# Nanobody design against an Azospirillum DUF4160 protein

The target was a DUF4160 domain-containing protein from Azospirillum sp. TSO22-1.

Target sequence: MPTVHRQDGFRFYFYSHEPNEPAHVHVDRSGASAKVWLTPVQVAVNMGYSAHELTEVLRIVRGRREKLLEEWHGFFGTQG

Starting nanobody, numbered sequentially: QVQLQESGGGLVQAGGSLRLSCAASGNPVSDMHMGWYRQAPGKEREFVAAILISGSTNYADSVKGRFTISRDNAKNTVYLQMNSLKPEDTAVYYCASDEGGYWGQGTQVTVSS

Here is the predicted structure of the unmutated complex.
């Protein structure tokens, strides 16, 4: 599960085997996790973040959306 | 495709205990983040508990110290042990995963005073 960004204690990463889903990022901190779509940026799954924490996660993801998309396509390639 | 089936709900008196089960198929429960959610009539679905791939757990403040999430990888099942139940715990409880997770039909928990 490659880490693609770290900020404010959050770890942003991809699962190693996600060839059949739209681009997304997993975000973990302190036992909480979220799955966030990139096109458009919105929460797919929230596992334990408060509304405030989720707002912060989305702010970071929106600010890095293009770089996260580049990293997604570089990692999964033309495979999808 | 991951499929999830909740069971174990029922009617219980306040102060009682209940254990919910979430049987998974299509992917090992050890390979995905798993969670329990609940929805009371007229309310939004809310987070209850999660167990991450690492085994780390997280709980909503309203259930901390009373509920315990666990998993049995051999049975491919996630559990929610609910102790010291209160009438405000009355809801339909849903299991979910972050791997394309569908909610099941849910299991009704009703806590009477």
């Amino acid at each position: 599960m490659p880490t693609v960004h770290r900020q404010d204690g959050f770890r942003f990463y991809f699962y190693s085997h996600e060839p059949n889903e739209p681009a997304h990022v997993h975000v973990d901190r302190s036992g909480a996790s979220a799955k966030v779509w990139l096109t458009p940026v919105q929460v797919a799954v929230n596992m334990g973040y408060s509304a405030h924490e989720l707002t912060e996660v989305l702010r970071i993801v929106r600010g890095r959306r293009e770089k996260l998309l580049e990293e997604w396509h570089g990692f999964f390639g033309t495979q999808g | 495709q991951v499929q999830l089936q909740e069971s174990g709900g029922g009617l219980v008196q306040a102060g009682g205990s209940l254990r919910l089960s979430c049987a998974a198929s299509g992917n090992p429960v050890s390979d995905m983040h798993m969670g329990w959610y609940r929805q009371a009539p007229g309310k939004e679905r809310e987070f209850v508990a999660a167990i991450l791939i690492s085994g780390s757990t997280n709980y909503a403040d309203s259930v901390k110290g009373r509920f315990t999430i666990s998993r049995d990888n051999a049975k491919n099942t996630v559990y929610l042990q609910m102790n010291s139940l209160k009438p405000e715990d009355t809801a339909v409880y849903y299991c979910a995963s972050d791997e394309g997770g569908y909610w099941g039909q849910g299991t009704q928990v009703t806590v009477s005073s």

All structures and outcomes here were computed, not measured, and real binding may differ.

## CDR2 and CDR3

Trial 1 made the nanobody replacement Ile53Thr in CDR2, where isoleucine lay against target Tyr15. The variant was a poorer predicted binder than the starting design. Threonine kept no steady contact, probably being too short and polar to cover the aromatic ring.

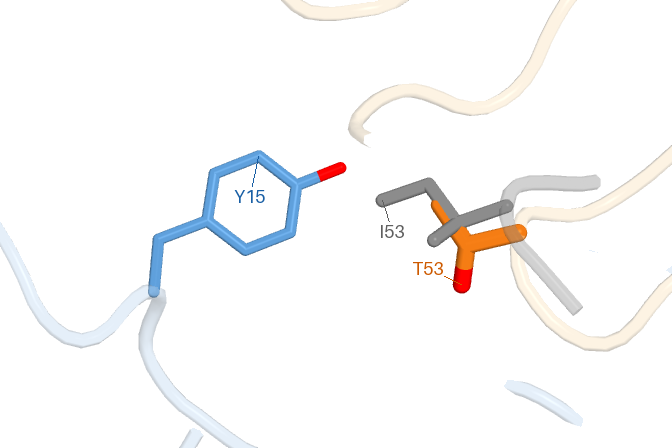
Ile53Thr beside target Tyr15, with the old side chain gray, the new one orange and target residues blue. The close-ups each come from a single predicted structure, whose polar contacts are dashed; a bond that most other predictions lack is treated as absent in the text.

Trial 2 tested Gly100Arg in CDR3, where glycine grazed target Glu21 and Lys35. It was predicted to be harmless but no help, and was not kept. Arginine rested against Glu21 and made a backbone hydrogen bond to it, without evident benefit.

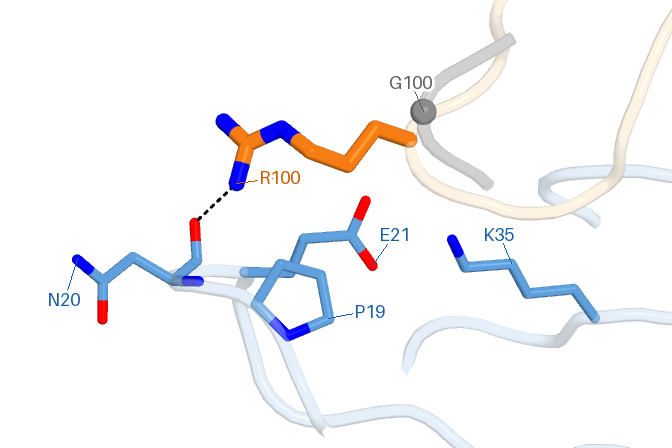
Gly100Arg with target Pro19, Asn20, Glu21 and Lys35.

Trial 3 combined Leu52Lys in CDR2 with Ser97Lys and Glu99Asp in CDR3. Leu52 had touched target Gly31 and Ser33, Ser97 had brushed Val45 and Met47, and Glu99 had met Tyr15. Predicted binding was far worse, with no reliable placement of the nanobody. Lysines beside uncharged surfaces may have been costly, but no replacement was isolated.

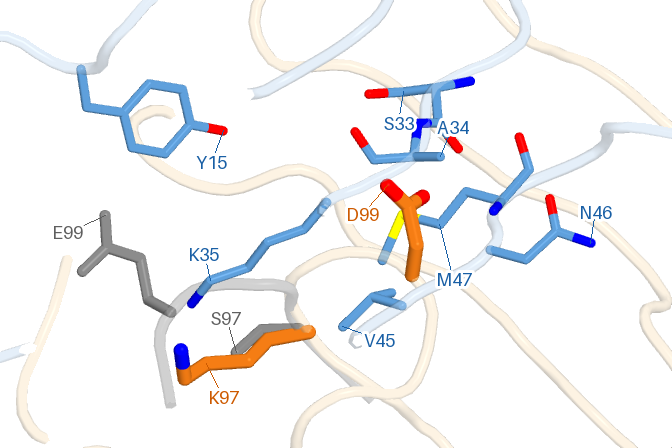
Glu99Asp and Ser97Lys, laid onto the earlier pose, near target Tyr15, Val45 and Met47.

## Around target Met47 and Tyr15

Trial 4 joined Gly35Leu in CDR1 with Ala50Gly and Asn58Ser in CDR2. Gly35 had skimmed target Met47, Ala50 had pressed against it, and Asn58 had touched target Gly31. The variant ranked far lower, and its binding position was uncertain. Adding bulk on one side of Met47 while removing it on another may have spoiled the fit.

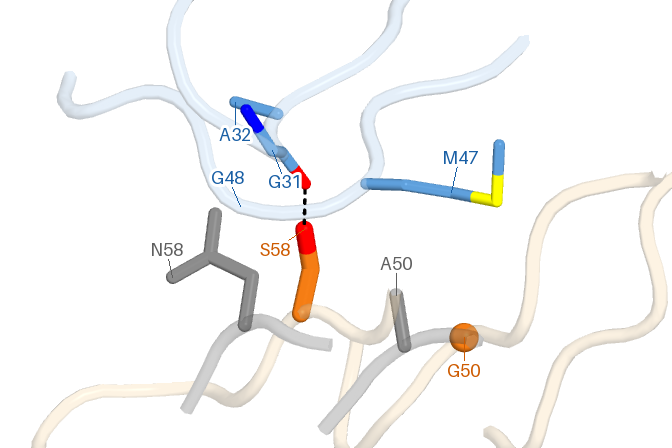
Asn58Ser and Ala50Gly with target Gly31, Ala32, Met47 and Gly48.

Trial 5 made Asp98Ser in CDR3. The aspartate had hydrogen-bonded to target Tyr15, contacted His26 and Val45, and bonded through its backbone to Lys35. The replacement was predicted to be very harmful, leaving no dependable pose. Serine probably lacked the reach and charge to hold this polar cluster together.

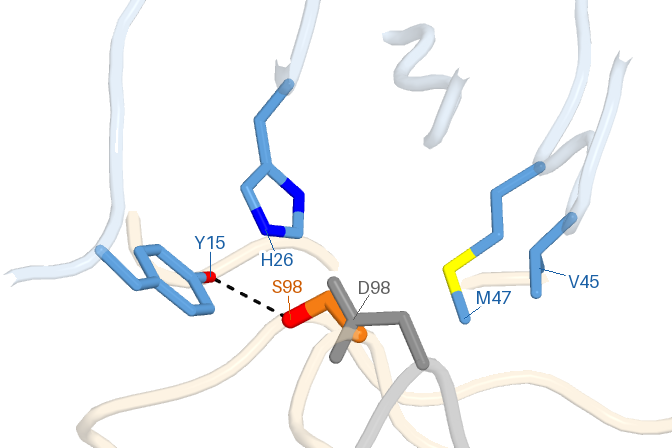
Asp98Ser with target Tyr15, His26, Val45 and Met47.

Trial 6 combined Ala50Gly, Ile53Leu and, in CDR3, Ala96Asp. Ala50 had lain against target Met47, Ile53 against Tyr15, and Ala96 at the edge of Met47. The set was predicted to impair binding severely, and no credible complex emerged. A carboxylate beside the nonpolar methionine was one possible cause among the three changes.

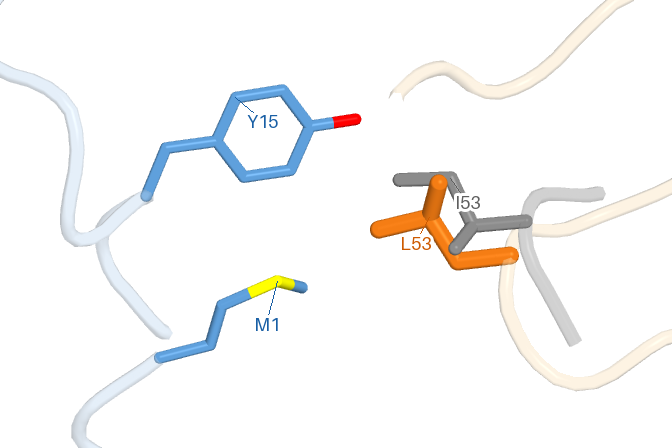
Ile53Leu with target Met1 and Tyr15.

Trial 7 tested His33Tyr in CDR1. Histidine had hydrogen-bonded to target Tyr13 and Ser33 and leaned on Met47. The variant was a much poorer predicted binder and could not be placed with confidence. The larger ring likely did not fit among these partners.

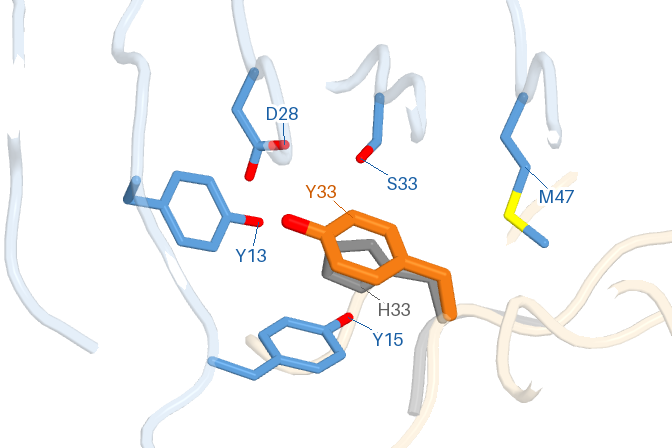
His33Tyr, laid onto the earlier pose, with target Tyr13, Tyr15, Asp28, Ser33 and Met47.

Trial 8 made Gly35Ile, where glycine had only just reached target Met47. It ranked lower. Isoleucine and nanobody Asp98 both gained contact with Met47, but framework Tyr37 lost its hydrogen bond to the target Asn46 backbone, Phe47 left target Gly48, and His33 stopped packing against target Ser33. The added bulk seemed to wedge neighboring contacts apart.

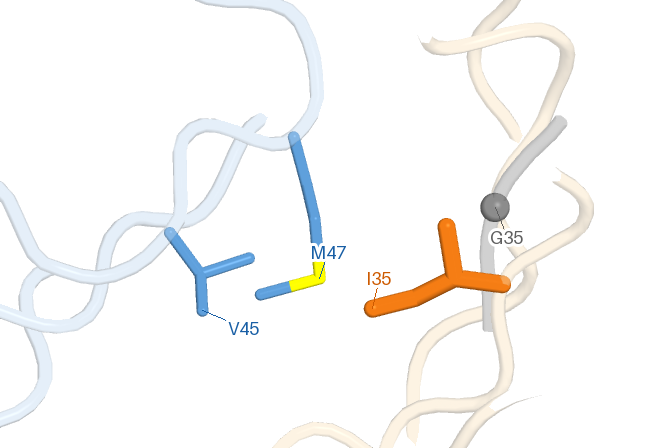
Gly35Ile with target Val45 and Met47.

## CDR3 and its neighbors

Trial 9 tested Glu99Ser, where glutamate had rested on target Tyr15. It was predicted to improve binding and became the running best. Serine kept the same contact, so the contacts did not explain the gain. Removing a negative charge near target Glu18 may have helped.

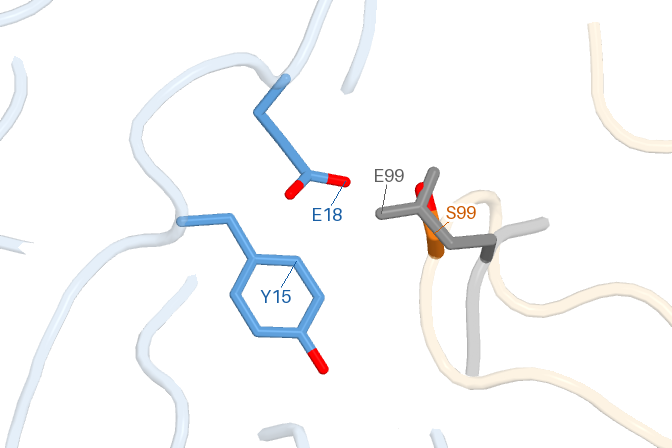
Glu99Ser with target Tyr15 and Glu18.

Trial 10 added Ser97Thr, Asp98Glu and Gly100Arg to the running best. Ser97 had brushed target Val45 and Met47, Asp98 had hydrogen-bonded to Tyr15, His26 and Lys35, and the Gly100 backbone had bonded to Glu21. The variant was predicted to bind worse. Thr97 hardly met the target, and Arg100 kept the backbone bond. Glu98 gained hydrogen bonds to target Ser33 and the Ala34 backbone, but lost the Lys35 bond and approached the like-charged Asp28. Repulsion may have contributed, as may nanobody Ile53 losing target Tyr15.

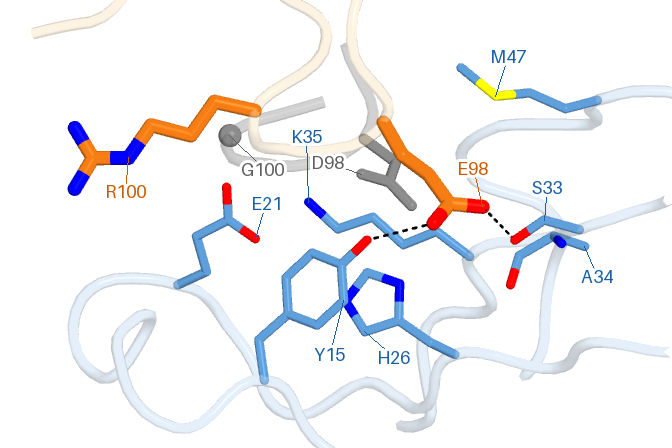
Asp98Glu and Gly100Arg with target Tyr15, Glu21, His26, Ser33 and Lys35.

## CDR1 and CDR2 at the edges

Trial 11 made Asp31Asn in CDR1, where aspartate had faintly touched target Tyr15. Predicted binding was about unchanged, and the replacement was not kept. Asparagine made no lasting contact, suggesting a peripheral position.

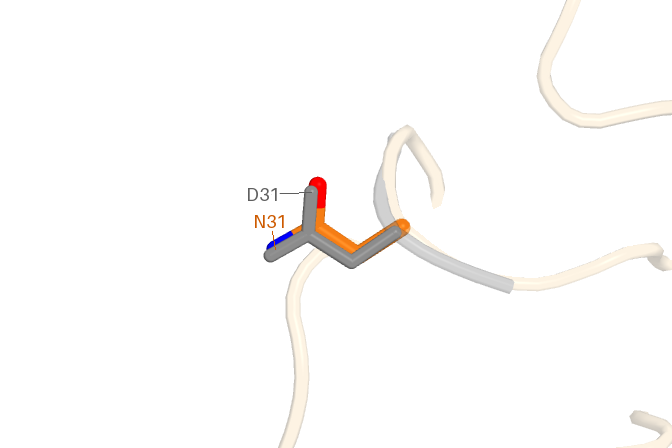
Asp31Asn, with no target residue close enough to be drawn.

Trial 12 tested Asn58Gly. In the running best, this asparagine hydrogen-bonded to the backbone of target Gly31. The replacement was predicted to be harmful. Glycine scarcely reached Gly31, and the missing bond was the likely cost.

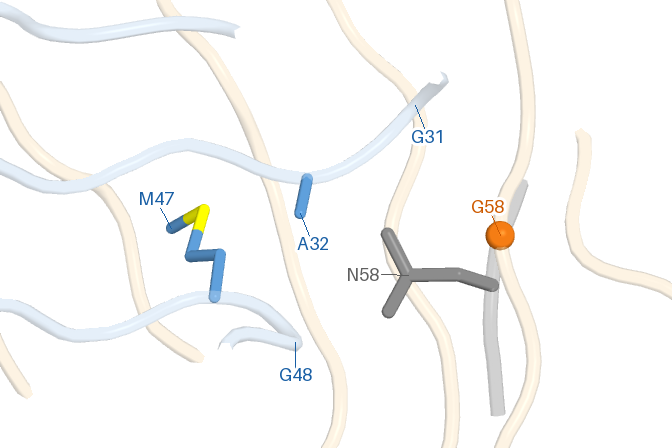
Asn58Gly with target Gly31, Ala32, Met47 and Gly48.

Trial 13 replaced the same Gly31-bonded asparagine with Asn58Phe. It ranked far lower, without a trustworthy pose. Phenylalanine could not supply the side-chain hydrogen bond and probably crowded the target loop as well.

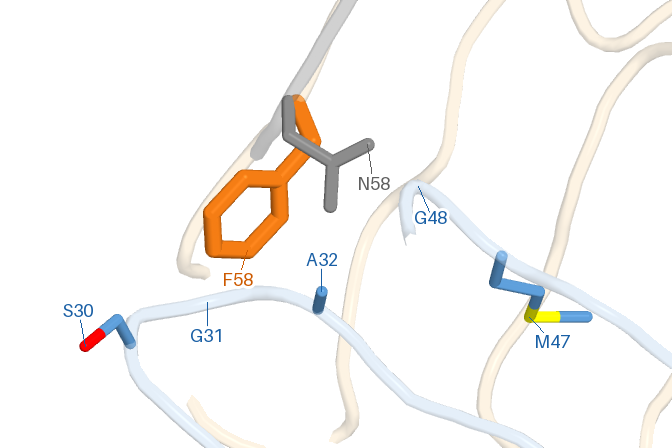
Asn58Phe, laid onto the earlier pose, with target Ser30, Gly31, Ala32, Met47 and Gly48.

## The target loop from Tyr15 to Glu21

Trial 14 made Ser99Phe, where serine had touched only target Tyr15. The variant was a better predicted binder and became the running best. The ring spread across target Tyr15, His17, Glu18 and Pro19. This broader, uncharged cover apparently outweighed Asp98 losing target Val45 and Gly100 losing its bond to Glu21.

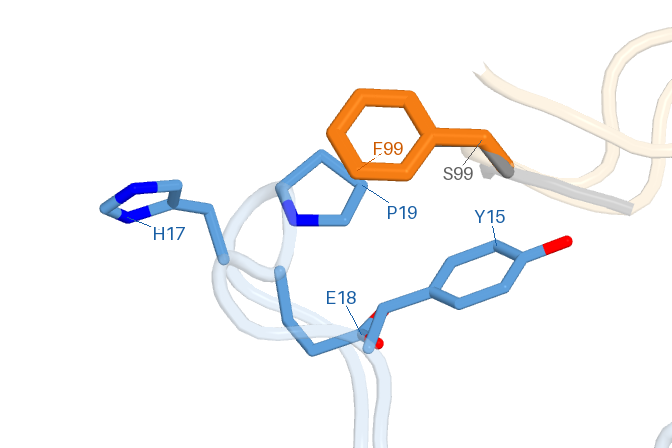
Ser99Phe with target Tyr15, His17, Glu18 and Pro19.

Trial 15 tested Gly100Arg beside Phe99, with glycine now lightly touching target Pro19, Glu21 and Lys35. It was predicted to impair binding. Arginine settled against Pro19 and Glu21, and Asp98 regained target Val45, but Asp98 no longer packed against His26, nor Phe99 against His17. A replacement that had been neutral beside Glu99 seemed here to disturb its neighbors.

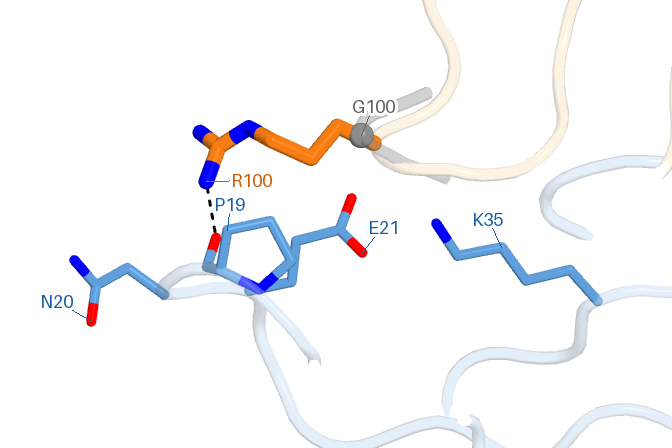
Gly100Arg with target Pro19, Asn20, Glu21 and Lys35.

Trial 16 combined His33Asn, Asn58Gly and Gly100Arg. His33 had hydrogen-bonded to target Tyr13, Asp28 and Ser33, and through its backbone to Tyr15. Asn58 had bonded to target Gly31, and Gly100 had skimmed Pro19, Glu21 and Lys35. The set was predicted to be helpful and became the running best.

Asn33 gave up the Asp28 bond, kept the others and added a side-chain bond to target Tyr15, while nanobody Leu52 gained contact with target Ser33. Gly58 and Arg100 behaved much as in trials 12 and 15. Since each had ranked lower alone, Asn33 was a plausible source of the gain, but it was never tested separately and the replacements may have acted together.

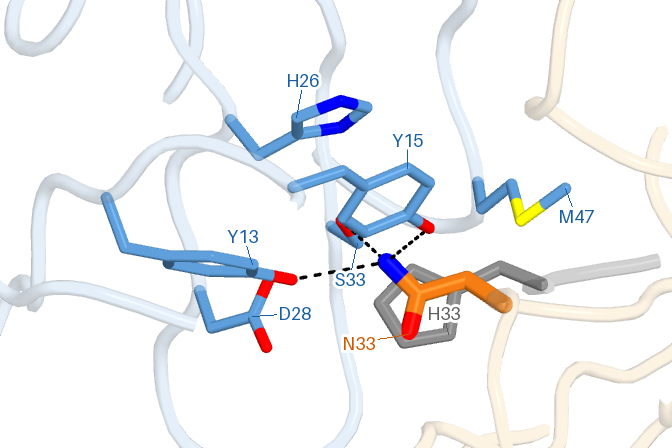
His33Asn with target Tyr13, Tyr15, His26, Asp28, Ser33 and Met47.

## The interface as a whole

The best design came from trial 16 and carried His33Asn, Asn58Gly, Glu99Phe and Gly100Arg. It ranked far higher than the start, with a confidently predicted interface.

Final sequence: QVQLQESGGGLVQAGGSLRLSCAASGNPVSDMNMGWYRQAPGKEREFVAAILISGSTGYADSVKGRFTISRDNAKNTVYLQMNSLKPEDTAVYYCASDFRGYWGQGTQVTVSS

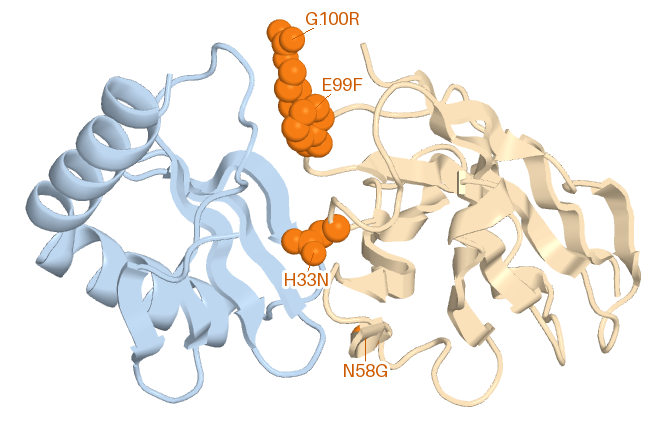
The final complex, with the target pale blue, the nanobody pale orange and side chains that differ from the start as orange spheres.

The predictions favored a polar center, with nanobody Asp98 bonded to target Tyr15, His26 and Lys35, and a compact hydrogen-bonding residue at position 33 facing target Tyr13 and Ser33. Around it they favored nonpolar cover: Met32, Ile53 and Phe99 on target Tyr15, with Phe99 extending to Pro19, and Leu52 near target Gly31. Target Met47 suited nanobody Phe47 and Ala50, with Gly35 leaving room and Tyr37 bonded to the adjacent Asn46 backbone.

They disfavored bulky side chains at nanobody positions 33, 35 and 58, a short polar one at 53, serine at 98 and glutamate at 99. Gly58 and Arg100 appeared in an improved design only together with Asn33, so the predictions supported the three as a set.